Side chain swaps in a nanobody against a structural protein

The target is a structural protein, or possibly one domain of it: MASLKGVSANPTKQNHILGEDKIVRVAVKNDNDYIAGPNLIPQRKESGKWKTLNSNSPNPLKPDQKDYDDWGIKEMFDNKKGTYRFKVEVERYDSKGDPVKTEGTFYTDEFYIK

The starting nanobody, numbered sequentially along its chain: QVQLVETGGGLVQPGGSLRLSCTASGYEFSIYAMNWVRQAPGKGLEWLSGITNQHGFAYYVDSVKGRFTISRDNAKNTLYLQMNSLQPDDTAVYFCARDKYPRGRFDPGYWGQGTQVTVSS

A model of the two together, with the target as the first chain:
Amino acid sequence: MASLKGVSANPTKQNHILGEDKIVRVAVKNDNDYIAGPNLIPQRKESGKWKTLNSNSPNPLKPDQKDYDDWGIKEMFDNKKGTYRFKVEVERYDSKGDPVKTEGTFYTDEFYIK
Amino acid sequence: QVQLVETGGGLVQPGGSLRLSCTASGYEFSIYAMNWVRQAPGKGLEWLSGITNQHGFAYYVDSVKGRFTISRDNAKNTLYLQMNSLQPDDTAVYFCARDKYPRGRFDPGYWGQGTQVTVSS
């Protein structure tokens, strides 16, 4: 699973079929001993370049917490076929759950809506 | 269509506890924030609590903080409200509500029929 600084994020599967699949499910995990997690920013490949879609999803996770972040194919990807990924900003939070610092960036594996 | 069905209301003595449930259907539950709202006799709607669609990050108004706990089980399409230390002022019809848009900021747009909670000796 793609990761940086103890934070992991990746789609649970590569291929999604319009009319059959309703969501893209992203597995997320924090292996740190402090609150941290991925801020997921979806991108779609257009003409060989990655376009950032205007949405994001912070995931503050407790130490050793794992979870899913579900994205509606209709509601958030407009049922648009294509090649996608998430840009992941690794966020650190304080004990109150407030963001403190962005610690770096990585990208998930590509996934497809067909 | 979106359907929200609340259960678990009833009559309880002051200091008692109740657990409300809300079963959702007709939409993808796991992509929306969910809310609990109540309406006391003769009063308007009062937003109490909301929970995000992922990892269950919860928010509360001050008057219920520490006494009420919102939670969800996305596998069961179910929202919960655990209510402890109930007082007569908590008497109301309690509604489950879905946000208008995915990943919303606790902006209810779809409602159940509600369940009555009565706190009386």
């Amino acid at each position: 699973m793609a990761s940086l600084k103890g934070v992991s994020a990746n789609p649970t599967k590569q291929n999604h079929i319009l009319g059959e699949d309703k969501i893209v499910r992203v597995a997320v995990k924090n292996d740190n001993d402090y609150i941290a997690g991925p801020n997921l920013i979806p991108q779609r490949k257009e003409s060989g370049k990655w376009k950032t879609l205007n949405s994001n999803s912070p995931n503050p996770l407790k130490p050793d917490q794992k979870d899913y972040d579900d994205w509606g194919i209709k509601e958030m990807f407009d049922n648009k076929k294509g090649t996608y990924r998430f840009k992941v900003e690794v966020e650190r939070y304080d004990s109150k759950g407030d963001p403190v610092k962005t610690e770096g960036t990585f990208y998930t594996d590509e996934f497809y809506i067909k | 269509q979106v359907q929200l069905v609340e259960t678990g209301g009833g009559l309880v003595q002051p200091g008692g506890s109740l657990r409300l449930s809300c079963t959702a259907s007709g939409y993808e539950f796991s992509i929306y924030a969910m809310n609990w709202v109540r309406q006391a006799p003769g009063k308007g709607l009062e937003w109490l609590s909301g929970i995000t669609n992922q990892h269950g990050f919860a928010y509360y108004v001050d008057s219920v903080k520490g006494r009420f706990t919102i939670s969800r089980d996305n596998a069961k399409n179910t929202l919960y409200l655990q209510m402890n230390s109930l007082q007569p002022d908590d008497t109301a019809v309690y509604f489950c509500a879905r946000d208008k848009y995915p990943r919303g900021r606790f902006d209810p747009g779809y409602w159940g029929q509600g369940t009555q909670v009565t706190v009386s000796s």

Every structure and every change in binding described here is a computed prediction, and none has been measured.

What happens with N53H/R103Y, in the nanobody's CDR2 and CDR3 loops?

Result: Predicted binding is weaker than for the start, which remains the working design. The binder's Asn53 only grazes the target, but Arg103 forms a salt bridge with target Asp69, hydrogen bonds to Ser57 and the Asp70 backbone, and lies against Trp71 and Met76. Tyrosine has no positive charge to offer this acidic patch. That may explain the loss, though the variant has no reliable pose to inspect.

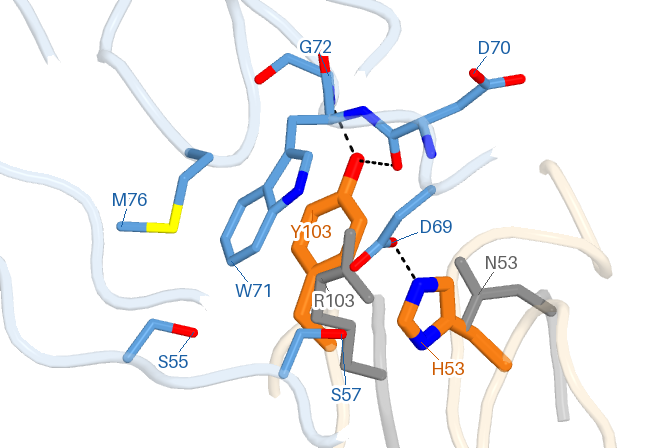
R103Y and N53H near target Ser57, Asp69, Asp70 and Trp71, with old side chains in gray, new ones in orange and target residues in blue. These views use one predicted model apiece and draw its polar contacts as dashes; the text goes by what most predictions agree on, which may be fewer bonds.

How does Q54I/R103M fare, in the same loops?

Result: It ranks worse. The binder's Gln54 hydrogen bonds to target Ser57 and the Pro58 backbone, which an isoleucine side chain cannot do. Methionine keeps much of Arg103's length without its charged tip. The new pose is uncertain, but both swaps remove polar groups that the site appears to use.

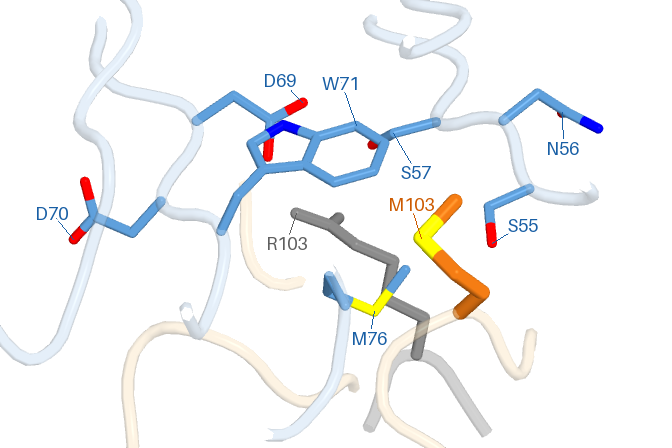
R103M beside target Ser57, Asp69, Trp71 and Met76.

What about I31F/H55N, in CDR1 and CDR2?

Result: The variant is less likely to bind, by the model. The binder's Ile31 nestles against target Asp70, Trp71, Gly72, Glu75 and Met76, while its His55 meets target Asn59, Leu61 and Asp67. A phenyl ring may crowd the first spot and asparagine may underfill the second, though no dependable structure confirms either idea.

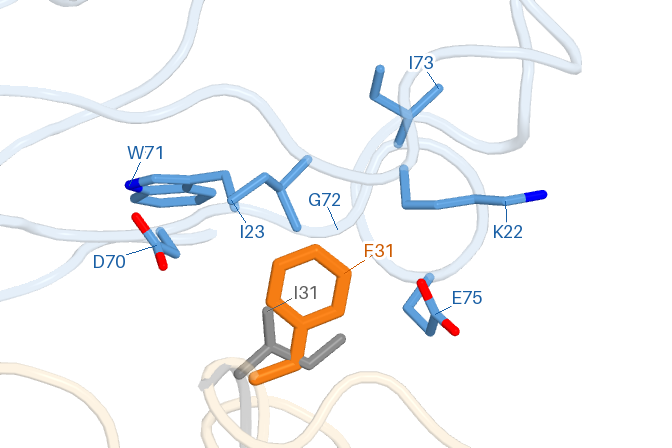
I31F laid onto the earlier pose, near target Ile23, Trp71, Gly72 and Glu75.

What does I31D/Y32D do in CDR1?

Result: It is predicted to destabilize the complex, and the binder's placement is unclear. The swaps replace the well-packed Ile31 and its neighbor Tyr32, which just brushes target Glu75. Negative charges facing target Asp70 and Glu75 would probably be repelled.

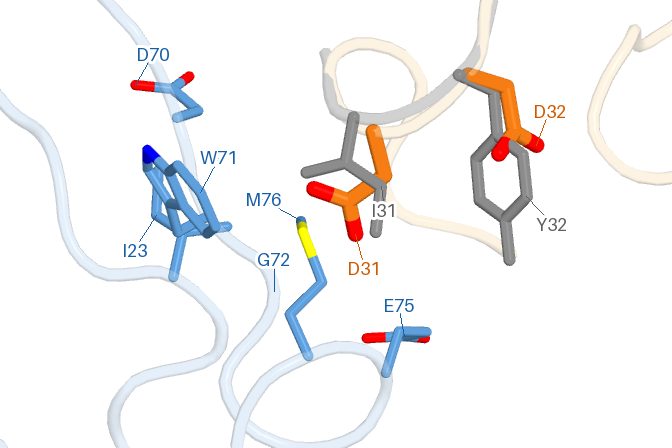
I31D and Y32D laid onto the earlier pose, with target Asp70, Trp71 and Glu75.

How does S30K/R103Q compare?

Result: It scores below the working design, with no clear pose. In CDR1, Ser30 hydrogen bonds to target Asp70, and lysine may be too long for that close contact. Glutamine at binder position 103 can donate hydrogen bonds but cannot form the salt bridge to target Asp69. A positive charge at position 30 does not appear to compensate.

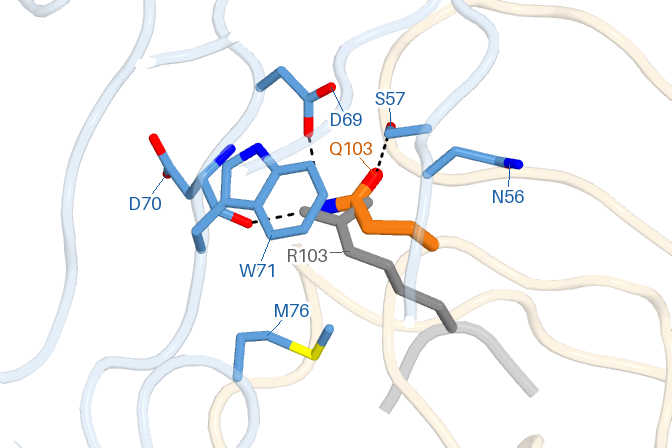
R103Q with target Ser57, Asp69, Asp70 and Trp71.

What comes of Y32V/R103N?

Result: Predicted binding is weaker. The binder's Tyr32 has little contact to lose, so suspicion falls on position 103, where a short, neutral asparagine is unlikely to span target Asp69, Trp71 and Met76 as arginine does. With paired swaps and an unresolved pose, this remains an inference.

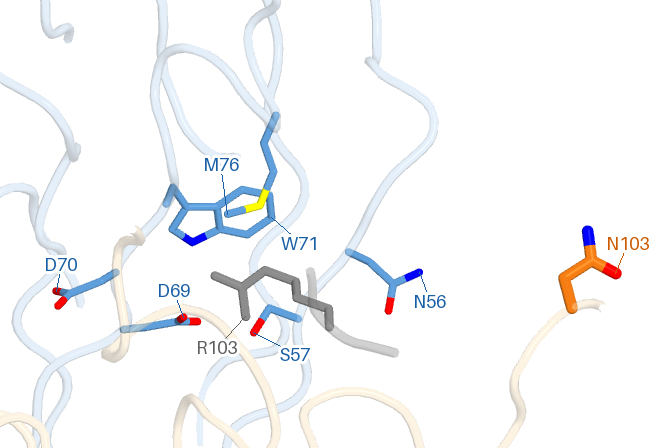
R103N laid onto the earlier pose, near target Asp69, Trp71 and Met76.

What happens with E28I/Q54N, in CDR1 and CDR2?

Result: The variant ranks far better and becomes the working design. The binder's Glu28 hardly reaches target Lys22 and Ile23, whereas Ile28 packs against both, plausibly because it suits the lysine's hydrocarbon stem and the neighboring isoleucine. The shorter Asn54 trades Gln54's hydrogen bonds to target Ser57 and Pro58 for a bond to Asn59. Either swap, or both, could supply the gain.

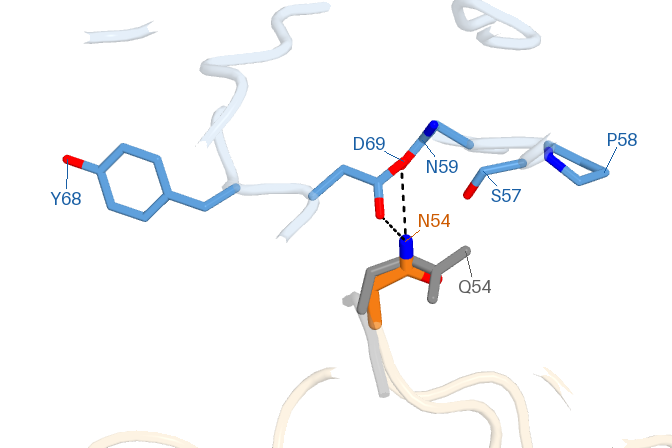
Q54N among target Ser57, Pro58, Asn59 and Asp69.

How does S30M/I31L fare on this background?

Result: Predicted binding is much weaker, and the model cannot place the binder reliably. Methionine lacks the hydroxyl that Ser30 offers to target Asp70. Leucine is as hydrophobic as Ile31 but branches farther from the backbone, so it may fit less snugly against target Asp70, Trp71 and Glu75.

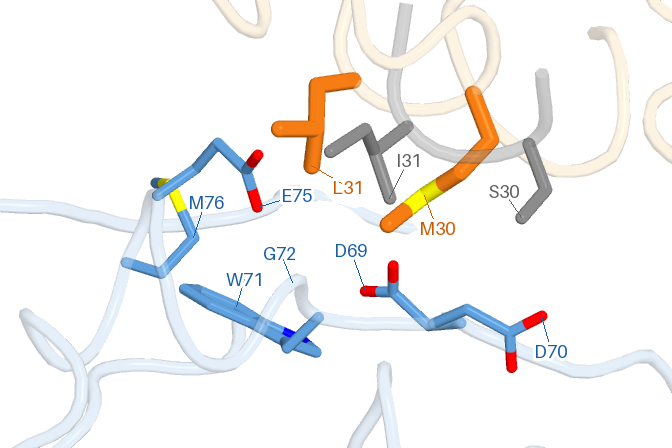
I31L and S30M beside target Asp70, Trp71 and Glu75.

What about I28E/I31L?

Result: It scores far below the working design, without a trustworthy pose. Returning binder position 28 to glutamate presumably gives up the packing on target Lys22 and Ile23. Leu31 is shared with the previous variant, which suggests that shape matters there, although neither variant tests it alone.

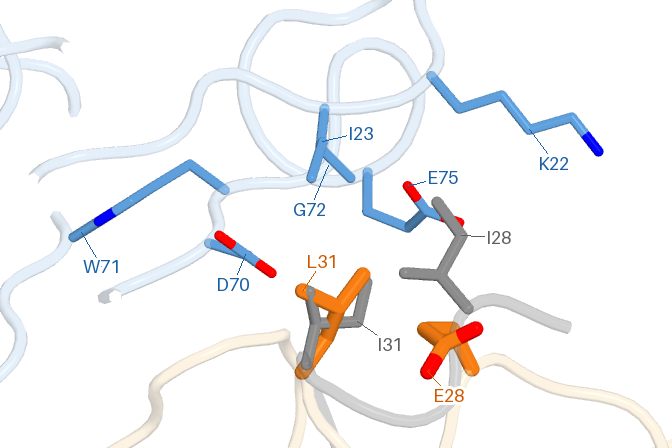
I31L and I28E with target Lys22, Ile23, Trp71 and Glu75.

What does I31F/R103G do?

Result: By the model, it is far less likely to bind. Glycine removes the entire side chain that links binder position 103 to target Ser57, Asp69, Asp70, Trp71 and Met76. Phenylalanine adds bulk at position 31, next to the same tryptophan. No convincing pose emerges, perhaps because that patch is disturbed from both sides.

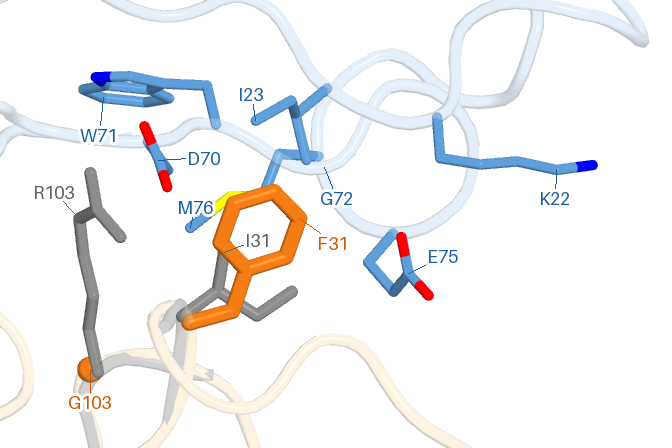
I31F and R103G laid onto the earlier pose, near target Asp70, Trp71 and Met76.

How does N54D/P102A compare, in CDR2 and CDR3?

Result: It ranks far worse, and its binding geometry is unsettled. The binder's Asn54 hydrogen bonds to target Asn59. Aspartate has nearly the same shape but brings a negative charge close to target Asp67 and Asp69. Alanine, meanwhile, lacks the Pro102 ring that rests on target Glu75 and Met76 and may stiffen CDR3. Both could contribute.

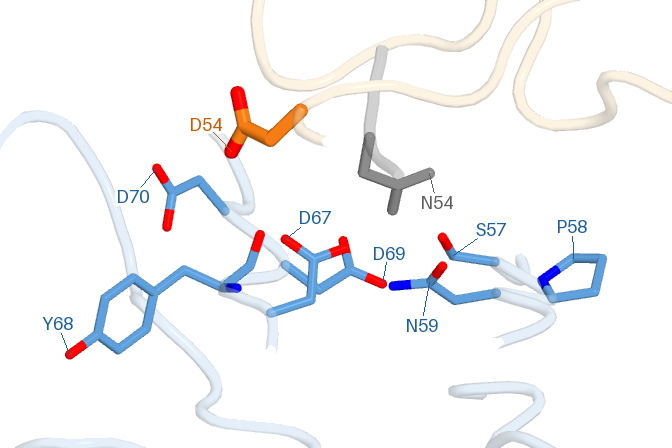
N54D near target Asn59, Asp67 and Asp69.

What comes of I28L/F57L, in CDR1 and CDR2?

Result: Predicted binding is weaker. The binder's Leu28 still touches target Lys22 and Ile23, as isoleucine does. Phe57 reaches target Pro60 and Gly97, while its leucine replacement keeps only Pro60. Losing the broad aromatic surface is the more visible explanation, but a poorer fit at position 28 cannot be excluded.

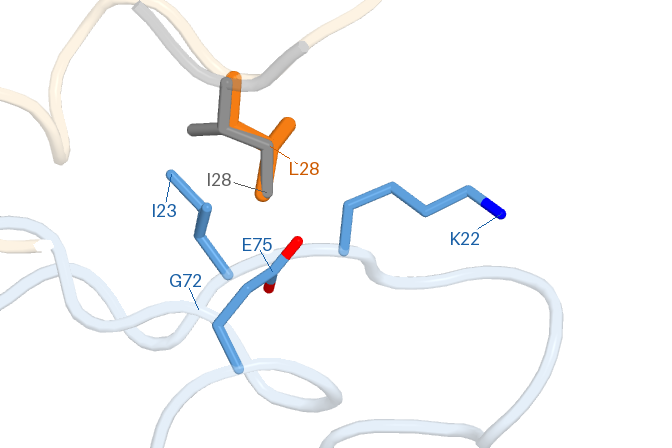
I28L beside target Lys22 and Ile23.

What about H55R/G104R, in CDR2 and CDR3?

Result: It is predicted to stabilize the complex, and both swaps join the working design. Where His55 hydrogen bonds to target Asp67, Arg55 forms a salt bridge, and the binder's Phe57 also picks up target Pro58. Neither glycine nor arginine at position 104 holds a steady contact. The charge pair is a plausible source of the gain, though an indirect effect of Arg104 remains possible.

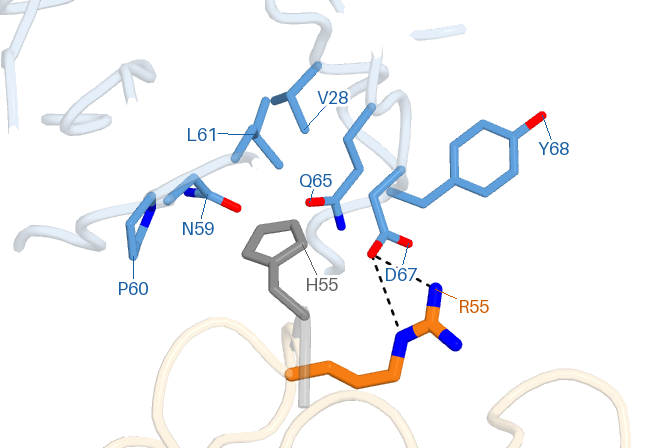
H55R with target Asn59, Leu61 and Asp67.

What happens with I31M/R103G?

Result: The variant scores far below the new working design and cannot be positioned with confidence. Flexible methionine replaces the compact Ile31 against the target strand from Asp70 to Gly72, and glycine strips away Arg103's bonds and packing. The binder's new arginines at 55 and 104 do not rescue it, suggesting that where a charge sits matters.

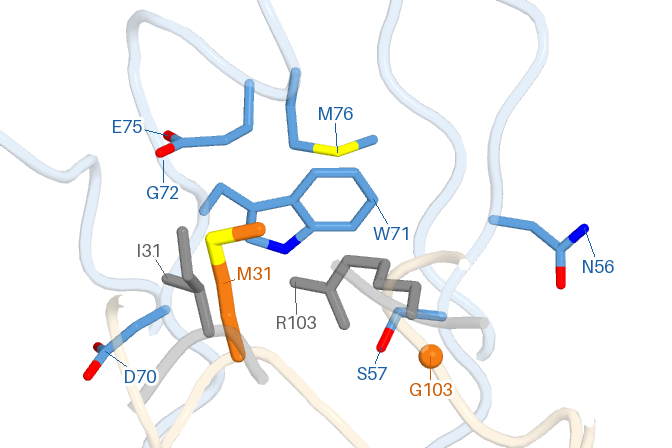
I31M and R103G near target Ser57, Asp70, Trp71 and Met76.

How does F57L/R103S fare?

Result: Predicted binding is much weaker. The binder's Ser103 makes no lasting contact, so the salt bridge, hydrogen bonds and packing of arginine all disappear. Leu57 holds on to target Pro60 but loses Pro58. The binder's Ile31 gains contact with target Met76, apparently too little to offset these smaller side chains.

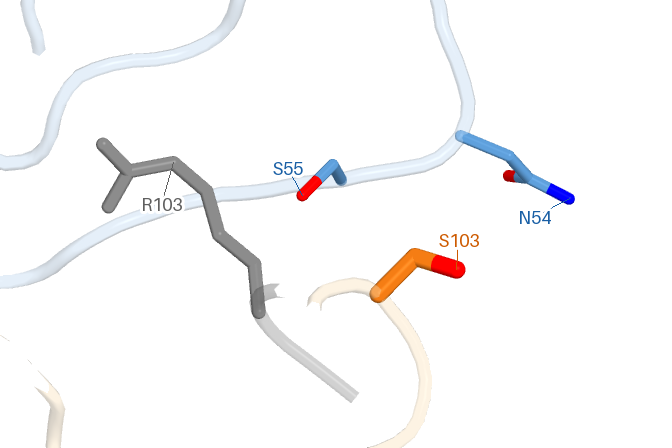
R103S, with the old binder laid onto the new pose, near target Asn54 and Ser55.

What does I31F/F57V do?

Result: It ranks far worse, with no reliable structure. The ring at binder position 31 may be too large for isoleucine's spot beside target Trp71 and Gly72. Valine is probably too short to cover target Pro58 and Pro60 as Phe57 does. Keeping Arg103 is not enough to protect this variant.

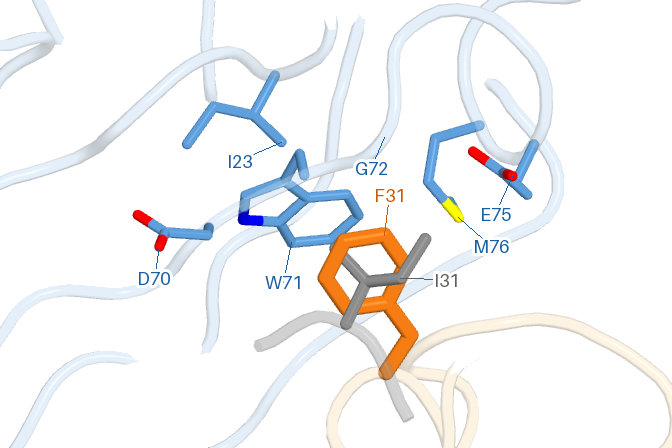
I31F beside target Asp70, Trp71, Gly72 and Glu75.

What comes of N53R/R103L?

Result: It scores below the working design. The binder's Leu103 keeps the packing on target Trp71 and Met76. Arg53, replacing an asparagine that hydrogen bonds to target Asp69, takes over Arg103's polar role: the Asp69 salt bridge and the bonds to target Ser57 and the Asp70 backbone. Elsewhere, the binder's Asn54 and Phe57 both lose target Pro58, while Phe57 gains target Ile35 and Gly97. Dividing arginine's job may explain why the drop is smaller than for the glycine and serine variants on this background.

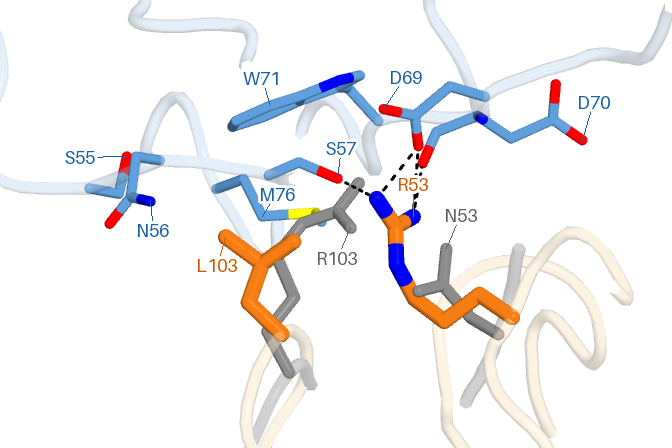
R103L and N53R among target Ser57, Asp69, Asp70, Trp71 and Met76.

How does I28H/R103N compare?

Result: The model finds it far less likely to bind and gives no firm pose. Histidine is a more polar partner than Ile28 for target Lys22 and Ile23, and Asn103 lacks arginine's reach and its charge for target Asp69. Both patches probably suffer.

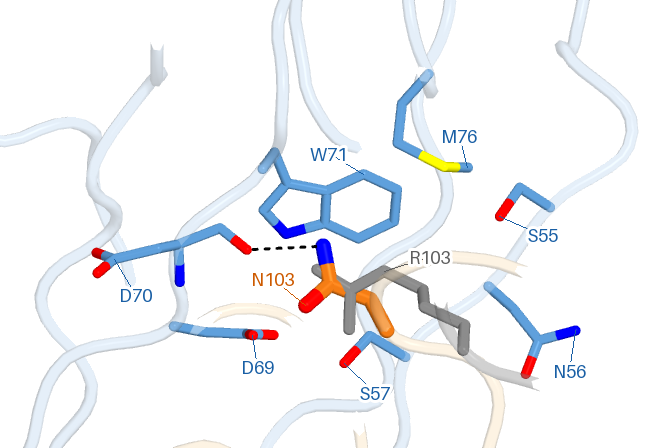
R103N with target Ser57, Asp69, Trp71 and Met76.

What happens with N54H/P102V?

Result: Predicted binding is weaker. In the working design, Asn54 hydrogen bonds to target Asn59 and the Pro58 backbone and rests on Asp69, but histidine bonds to and packs against Asp67 instead. Val102 gives up proline's contacts with target Glu75 and Met76 and only skims Ser55. The binder adopts a different pose, so these local changes cannot fully account for the outcome.

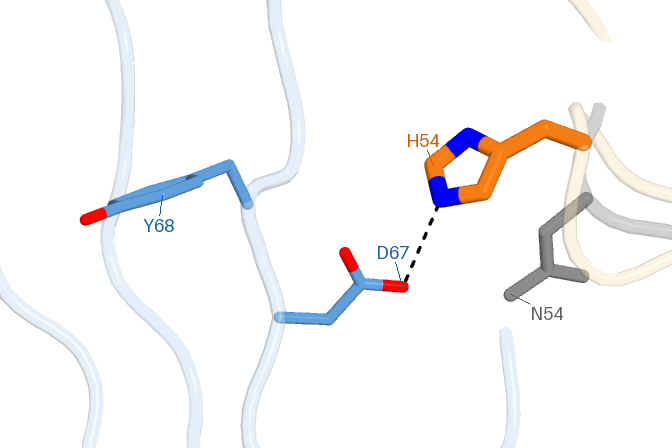
N54H, with the old binder laid onto the new pose, near target Asp67 and Tyr68.

The best design overall carries E28I/Q54N/H55R/G104R. It ranks far better than the start, and its interface is predicted with moderate confidence.

Its sequence: QVQLVETGGGLVQPGGSLRLSCTASGYIFSIYAMNWVRQAPGKGLEWLSGITNNRGFAYYVDSVKGRFTISRDNAKNTLYLQMNSLQPDDTAVYFCARDKYPRRRFDPGYWGQGTQVTVSS

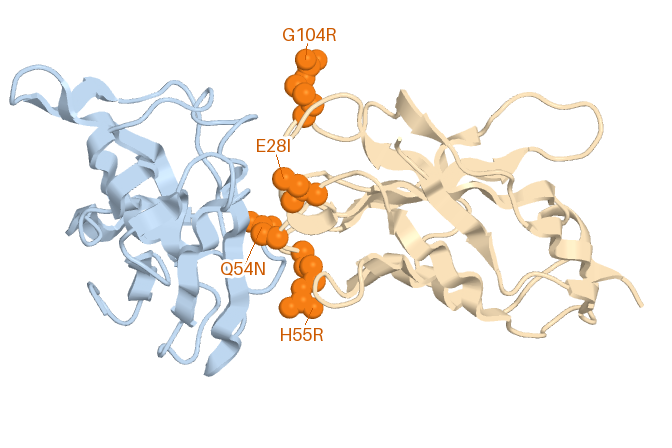
The whole final complex, with the target in pale blue, the binder in pale orange and the side chains that differ from the start as orange spheres.

Because the swaps all come in pairs, the preferences at single positions are inferences. The predictions favor a binder that meets the target's acidic strand with well-placed positive charges and hydrogen bond donors. The binder's Arg103 pairs with target Asp69 while covering Trp71 and Met76, and its Arg55 pairs with target Asp67. Small polar side chains fill in around them: Ser30 for target Asp70, Asn53 for target Asp69, and Asn54 for target Asn59 and the Pro58 backbone.

Around this polar center, the predictions favor closely fitted hydrophobic groups. These are the binder's Ile31 against target Trp71 and its neighbors, Ile28 on target Lys22 and Ile23, Phe57 across target Pro58 and Pro60, and Pro102 on target Glu75 and Met76. They disfavor variants that put acidic side chains at binder positions 28, 31 or 54, enlarge or reshape Ile31, shrink Phe57, or replace Pro102 or Arg103.